The surface this minibinder covers on the 10 kDa chaperonin is built from β-strands and their adjoining loops. It offers exposed aromatic and aliphatic side chains, bordered by polar groups and several positive charges. Every structure here, and every effect of a sequence change, is computed rather than measured.

Target sequence: MKAVGKFIIVQDDEVVQKNELGLIITQDSDINIRYVIGKVITVGGEVKEVEAGDFVYFDKVAGSNFRFKGKKLKAIREQDVVVTMKDVNTAI

Starting binder: SRLRRLLNEIYNALEQIDDPDLDDQKEMVRGIAESFYDLARRVRRAAAQGGDSEELDIIRRQLDFNADWLAEAARRVGVDVDADQLRAAIDN

Structure prediction before any mutation:
């Protein structure tokens, strides 16, 4: 599977968000509601700042969900990403 | 409805492409189109009930994203889709 153009495919429903939430439970609840961690599955050819395999903080109301081969995935744009990291364990 | 006719045209165009190397991309285009249809149905039902809520505004933003995404993904497999026609068909 390959994303197109400026679009990024992420999987956010199986990422270890509990580890992120457990480490930042004392943080602002608006962050926990609006911004979520997702694992980047693939990036379009116009994407410059994000690579497949990265973890990203992004606006969960941005983009659109879709199904592909029985999996629920989400598409966002590079502009919807606020932070990138190579490993959620390292960044947390 | 106008939306159903537009989406059926996309599905029919995808069926005419007989290139196994494009099968995953065609499946992605179908998945995006299904997401667009589901979101559009939700908006139409809410509008028929006279609702205009913050949640509806979020879904309309997702439809706008999805129209651009569908058009770009379809173009990559050789199917010409007009994102503005998709947007116009939501309220038909």
């Amino acid at each position: 599977m390959k994303a197109v153009g400026k679009f990024i495919i992420v999987q956010d429903d199986e990422v270890v968000q509990k580890n992120e939430l457990g480490l930042i439970i004392t943080q602002d609840s608006d962050i926990n509601i609006r911004y979520v961690i997702g694992k980047v599955i693939t990036v379009g050819g116009e994407v410059k700042e994000v690579e497949a395999g990265d973890f990203v903080y992004f606006d969960k109301v941005a983009g659109s969900n879709f199904r592909f081969k029985g999996k629920k995935l989400k598409a966002i744009r590079e502009q919807d990403v606020v932070v990138t990291m190579k490993d959620v364990n390292t960044a947390i | 409805s106008r939306l159903r006719r537009l989406l059926n045209e996309i599905y029919n165009a995808l069926e005419q492409i007989d290139d196994p190397d494009l099968d995953d991309q065609k499946e992605m285009v179908r998945g995006i189109a299904e997401s667009f249809y589901d979101l559009a149905r939700r908006v139409r039902r809410a509008a028929a009930q006279g609702g205009d809520s913050e949640e509806l505004d979020i879904i309309r933003r997702q439809l706008d994203f999805n129209a651009d995404w569908l058009a770009e993904a379809a173009r990559r497999v050789g199917v010409d889709v007009d994102a503005d026609q998709l947007r116009a068909a939501i309220d038909n």

The binder meets the target with its second and third helices. From helix 2, Met28 lies against target Phe66 and Phe68, and Asp24 forms a salt bridge with target Lys69. From helix 3, Phe65 and Trp69 cover the area around target Phe7 and Ala75. Each round mutates the best design so far, which we call the template.

## Round 1: E9R

Binder Glu9, in helix 1, has no steady contact with the target, and E9R reverses its charge. Once this variant is considered, binding is expected to stay about level with the template. Arg9 makes no contact either, so its charge probably matters little, although binder Ile58 now rests on target Val61. The starting design remains the template.

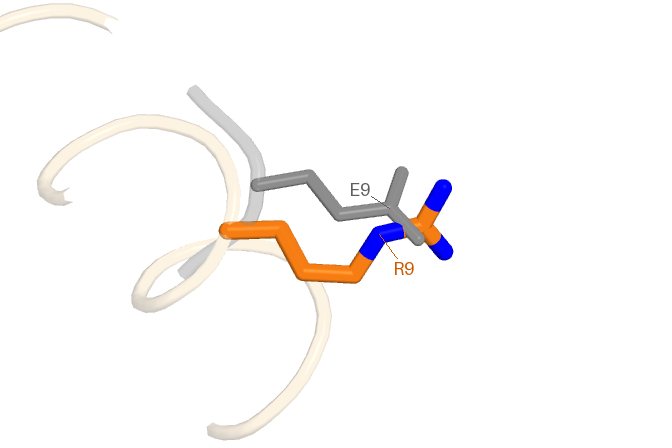
E9R, with the old side chain gray and the new one orange; target residues, blue in these close-ups, are too distant to appear. Each close-up shows one of several predicted models, with close polar atoms joined by dashes; the text follows the consensus of the predictions, so the two can differ.

## Round 2: L3Q/N92S

Binder Leu3 lies in helix 1 and Asn92 at the end of the chain, neither in steady contact with the target. Following L3Q/N92S, the binder is predicted to bind more strongly. The new residues also stay clear of the target, while binder Trp69 gains packing against target Ile9. Any effect is presumably indirect, and we cannot assign it to either mutation. Both enter the template.

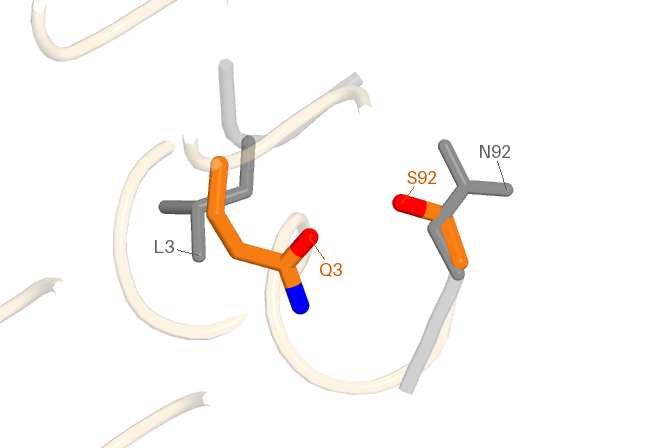
L3Q/N92S, with no target residue near enough to be drawn.

## Round 3: F65L

Binder Phe65, in helix 3, packs against target Phe7, Gly63, Ser64, Ala75, Ile76 and Arg77. Carrying F65L, the binder forms a far weaker predicted interaction than the template does. It can no longer be placed reliably on the target. Leucine is still hydrophobic, but it probably lacks the reach and flat face needed to cover this patch. We keep Phe65.

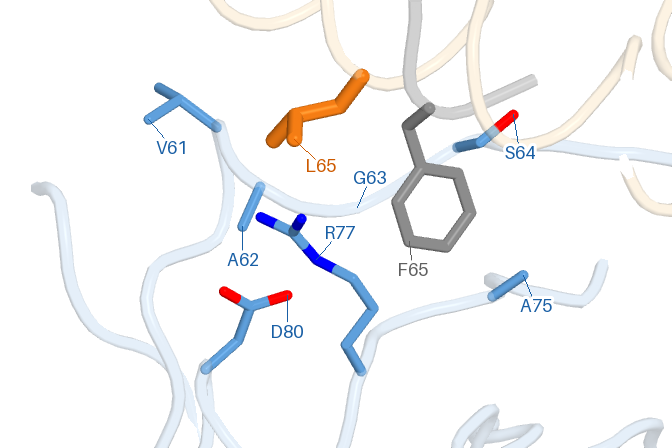
F65L beside target Val61 to Ser64, Ala75, Arg77 and Asp80.

## Round 4: Q25N

Binder Gln25, in helix 2, makes no lasting target contact, and Q25N shortens it by a methylene. In this variant, the computed bond with the target is stronger than in the template. Asn25 hydrogen-bonds to the backbone of target Lys2, and binder Asp24 gains a hydrogen bond to the backbone of target Met1. The shorter amide seems well placed to secure the target's N-terminus. Q25N is carried forward.

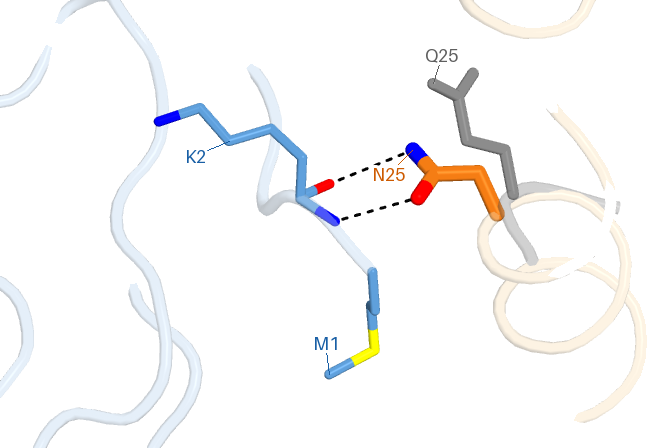
Q25N next to target Met1 and Lys2.

## Round 5: Q62K

Binder Gln62, in helix 3, hydrogen-bonds to the backbone of target Val61. With Q62K, the modelled hold on the target loosens sharply. No dependable bound arrangement emerges, so there are no new contacts to inspect. In this template, lysine may fail to replace the amide's hydrogen bond, but the cause is uncertain. Gln62 stays.

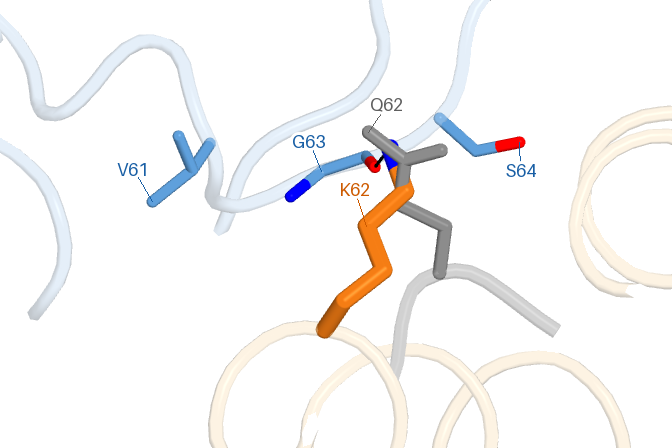
Q62K beside target Val61, Gly63 and Ser64.

## Round 6: W69F

Binder Trp69, in helix 3, lies against target Phe7, Ile9, Ser64, Phe66 and Ala75. Once W69F is considered, binding is expected to increase relative to the template. Phe69 keeps target Phe7, Phe66 and Ala75, and adds Val4 while giving up Ile9 and Ser64. Binder Ile32 now meets target Phe66, and binder Ile58 leaves target Val61. A smaller, wholly nonpolar ring plausibly lets both helices settle onto the hydrophobic surface. W69F joins the template.

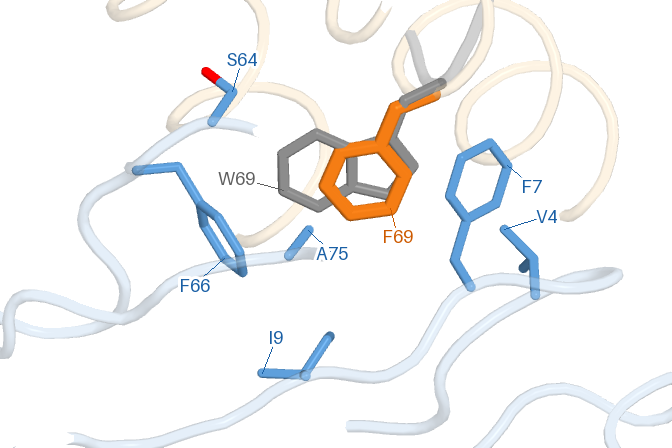
W69F among target Val4, Phe7, Ile9, Ser64, Phe66 and Ala75.

## Round 7: N66S

Binder Asn66, in helix 3, hydrogen-bonds to target Ser64. Following N66S, the binder is predicted to bind much more weakly. Its position on the target becomes uncertain. Serine can form hydrogen bonds too, but is probably too short to make this one, and a polar group left unpaired beside buried rings is costly. Asn66 is retained.

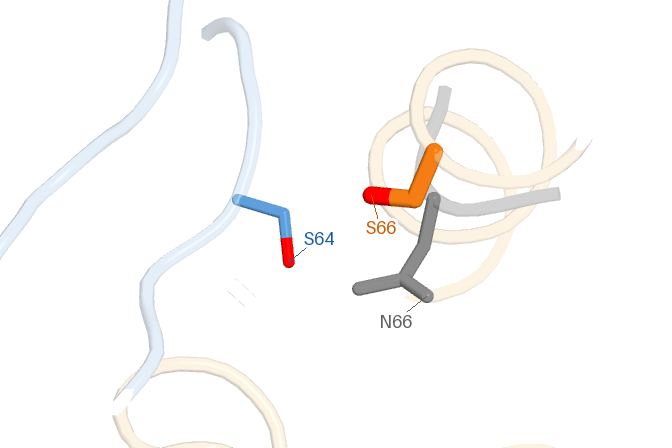
N66S overlaid on the template's pose, with target Ser64.

## Round 8: D82T

Binder Asp82 sits in a loop without steady target contact. Carrying D82T, the binder forms a modelled interaction that roughly matches the template's. Thr82 also stays off the target, which likely explains why removing the charge does so little. The template is unchanged.

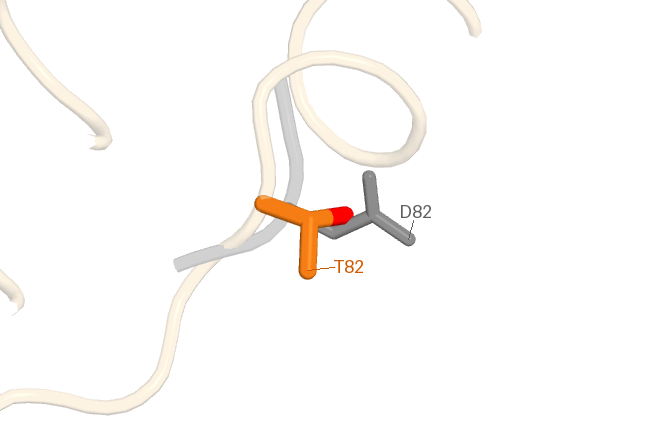
D82T, with no target residue within drawing distance.

## Round 9: F65W

F65W enlarges the binder ring that spans target Phe7, Gly63, Ser64 and Ala75 to Arg77. In this variant, the predicted bond with the target is far weaker than in the template. Trp65 keeps most of those partners but loses target Ser64, and binder Glu72 comes away from target Val4 and Glu46. The bulkier ring may shift helix 3. Taken with leucine, this suggests a site closely fitted to phenylalanine, which we keep.

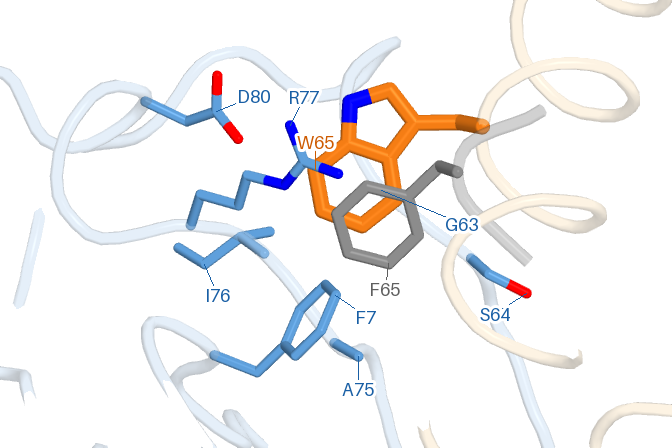
F65W among target Phe7, Gly63, Ser64, Ala75 to Arg77 and Asp80.

## Round 10: L39K

Binder Leu39, in helix 2, only grazes target Ser64. With L39K, the computed hold on the target loosens greatly. Yet Lys39 hydrogen-bonds to target Ser64 and the backbone of Asn65. Binder Met28 also gains target Ile9, and binder Arg76 pairs with target Glu46, while binder Phe69 loses target Phe66. The additions apparently cannot repay the lost ring packing or the cost of partly burying a charge. Leu39 stays.

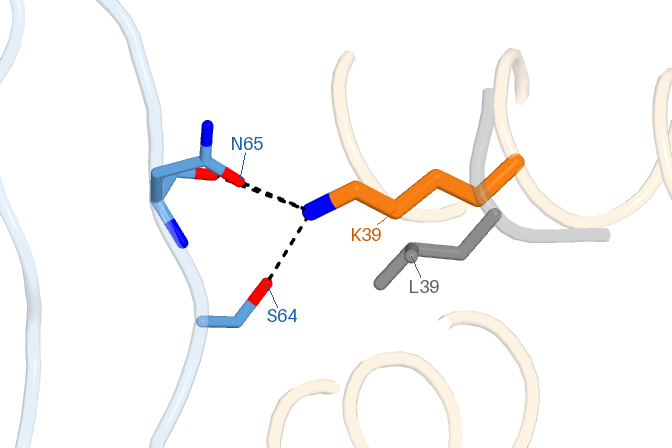
L39K beside target Ser64 and Asn65.

## Round 11: V43L/D57A/Q62K

Binder Val43, in helix 2, and Asp57, in helix 3, have no steady target contacts, and Gln62 now only brushes target Val61, Gly63 and Ser64. Once the V43L/D57A/Q62K variant is considered, binding is expected to increase relative to the template. Leu43 and Ala57 remain off the target. Lys62 hydrogen-bonds to the backbone of target Val61 and Gly63, despite the like charge of target Lys74 nearby, and binder Glu72 is no longer near target Glu46.

Q62K alone was strongly unfavorable in round 5, so its effect appears to depend on context. The accompanying mutations or the intervening W69F could be responsible, and no single change can take the credit. All three are carried forward.

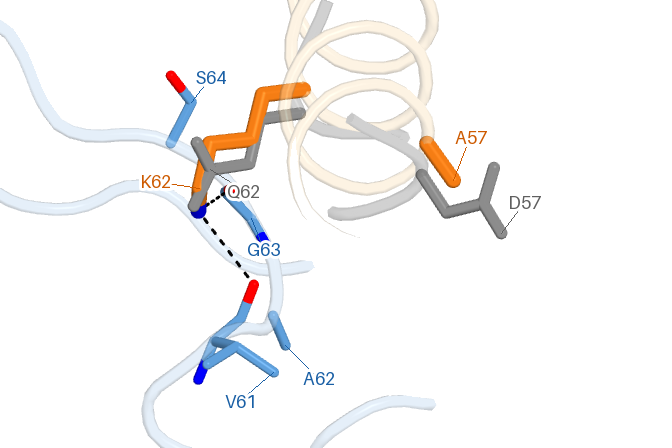
Q62K and D57A, with target Val61, Ala62, Gly63 and Ser64.

## Round 12: F69Y/A73E

In helix 3, binder Phe69 now packs against target Val4, Phe7, Ile9, Phe66 and Ala75, while Ala73 lightly touches Val4. Following F69Y/A73E, the binder is predicted to bind far more weakly. No reliable complex is obtained. A hydroxyl and a carboxylate both arrive at a nonpolar surface, and either could be at fault. Neither is kept.

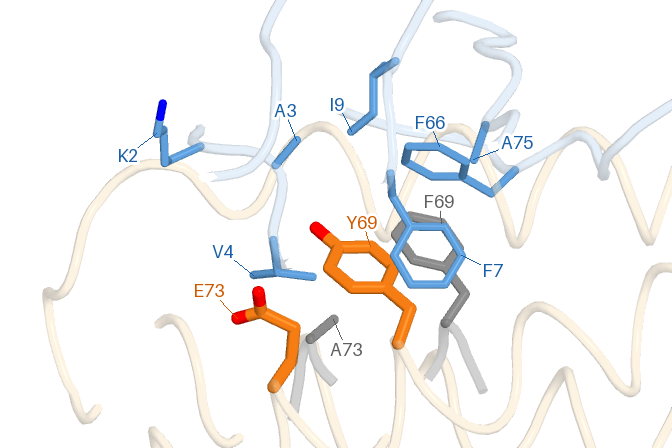
F69Y/A73E overlaid on the template's pose, near target Val4, Phe7, Ile9, Phe66 and Ala75.

## Round 13: D21A/A73N

Binder Asp21, in helix 2, has no steady target contact, and Ala73 just reaches target Val4. Carrying D21A/A73N, the binder forms a predicted interaction that about matches the template's. Ala21 touches nothing on the target, Asn73 packs on target Val4, and binder Arg76 hydrogen-bonds to the backbone of target Lys2. However, binder Asp24 and Asn25 release target Met1 and Lys2. The gains and losses may cancel, and the template stands.

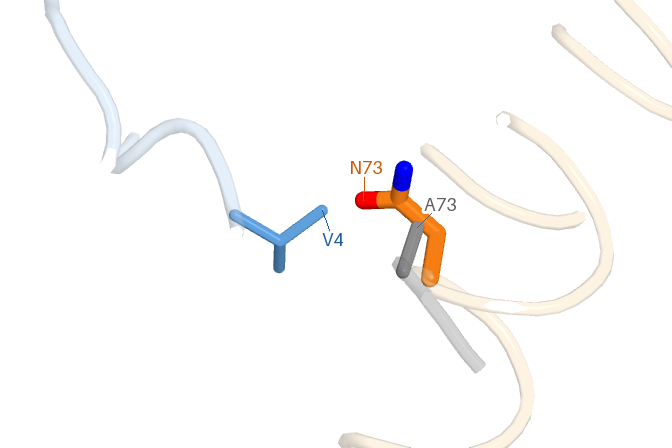
A73N beside target Val4.

## Round 14: F69T

F69T replaces the binder ring lying on target Val4, Phe7, Ile9, Phe66 and Ala75 with a small polar side chain. In this variant, the modelled bond with the target is much weaker than in the template. The binder finds no well-defined position. Threonine probably leaves empty the space that tryptophan and phenylalanine both fill. We keep Phe69.

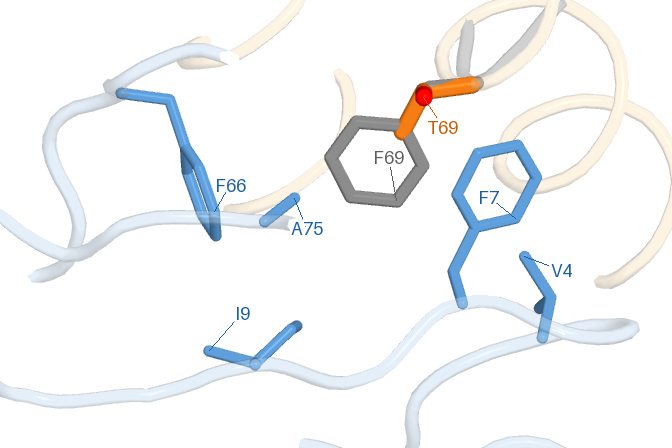
F69T overlaid on the template's pose, among target Val4, Phe7, Ile9, Phe66 and Ala75.

## Round 15: R41Q

Binder Arg41, in helix 2, makes no steady target contact. With R41Q, the predicted hold on the target is essentially unchanged. Gln41 is likewise out of contact, so the charge here seems dispensable. Binder Met28 loses target Phe68 at no evident cost. The mutation is not adopted.

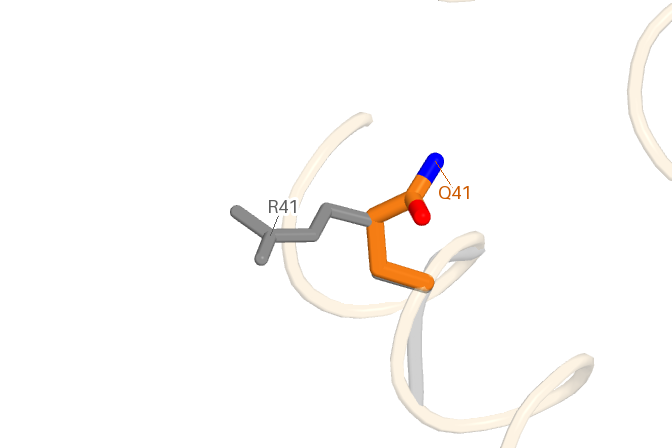
R41Q, with no target residue close enough to show.

## Round 16: S35T/L39M/F69Y

Binder Ser35, in helix 2, hydrogen-bonds to the backbone of target Asn65 and packs on target Phe66. Binder Leu39 skims target Ser64, and Phe69 covers the hydrophobic patch around target Phe7. Once S35T/L39M/F69Y is considered, binding is expected to fall far below that of the template. The binding position is left unresolved. Tyrosine is shared with round 12, which casts suspicion on burying its hydroxyl, but it is never tested alone, and Thr35 or Met39 could also crowd the interface. The template is retained.

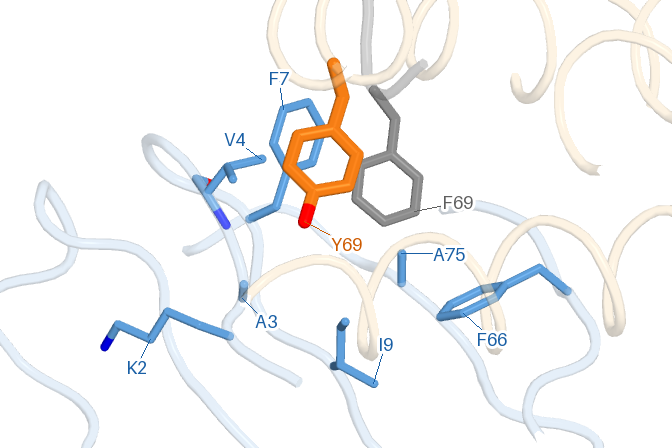
F69Y overlaid on the template's pose, near target Val4, Phe7, Ile9, Phe66 and Ala75.

## What this target wants

The best design comes from round 11 and carries L3Q/Q25N/V43L/D57A/Q62K/W69F/N92S. It is predicted to bind far better than the starting design, with a confidently modelled interface.

Final binder: SRQRRLLNEIYNALEQIDDPDLDDNKEMVRGIAESFYDLARRLRRAAAQGGDSEELAIIRRKLDFNADFLAEAARRVGVDVDADQLRAAIDS

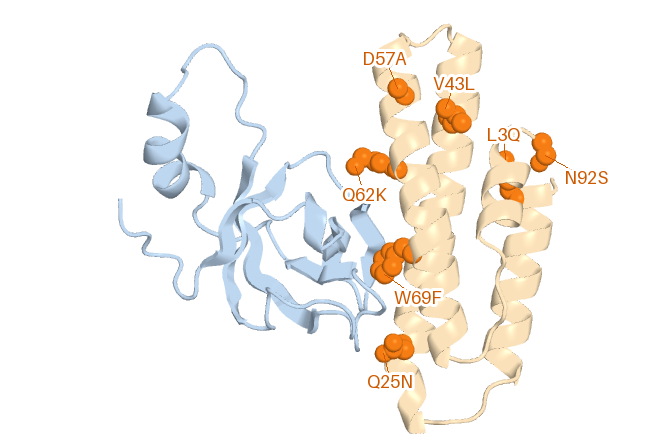
The final complex, with the target pale blue, the binder pale orange and side chains that differ from the start as orange spheres.

The predictions favor phenylalanine at binder positions 65 and 69, flanking target Phe7 and Ala75. Binder Met28 and Ile32, though never varied, extend this nonpolar core over target Phe66.

Around the core, they favor polar side chains of the proper reach: binder Asn66 for target Ser64, and binder Asn25 for the backbone of target Lys2. Binder Lys62 suits the backbone of target Val61 and Gly63, but is supported only alongside the other final mutations. Binder Asp24 and Asp68 pair with target Lys69 and Arg77, although their contributions are untested.

The changes predicted to be worth avoiding in the binder are shrinking or enlarging Phe65, shortening Asn66, putting lysine at position 39 and removing the ring at position 69, where tyrosine is also suspect. Charge changes at binder positions 9, 41 and 82, away from the target, offer little.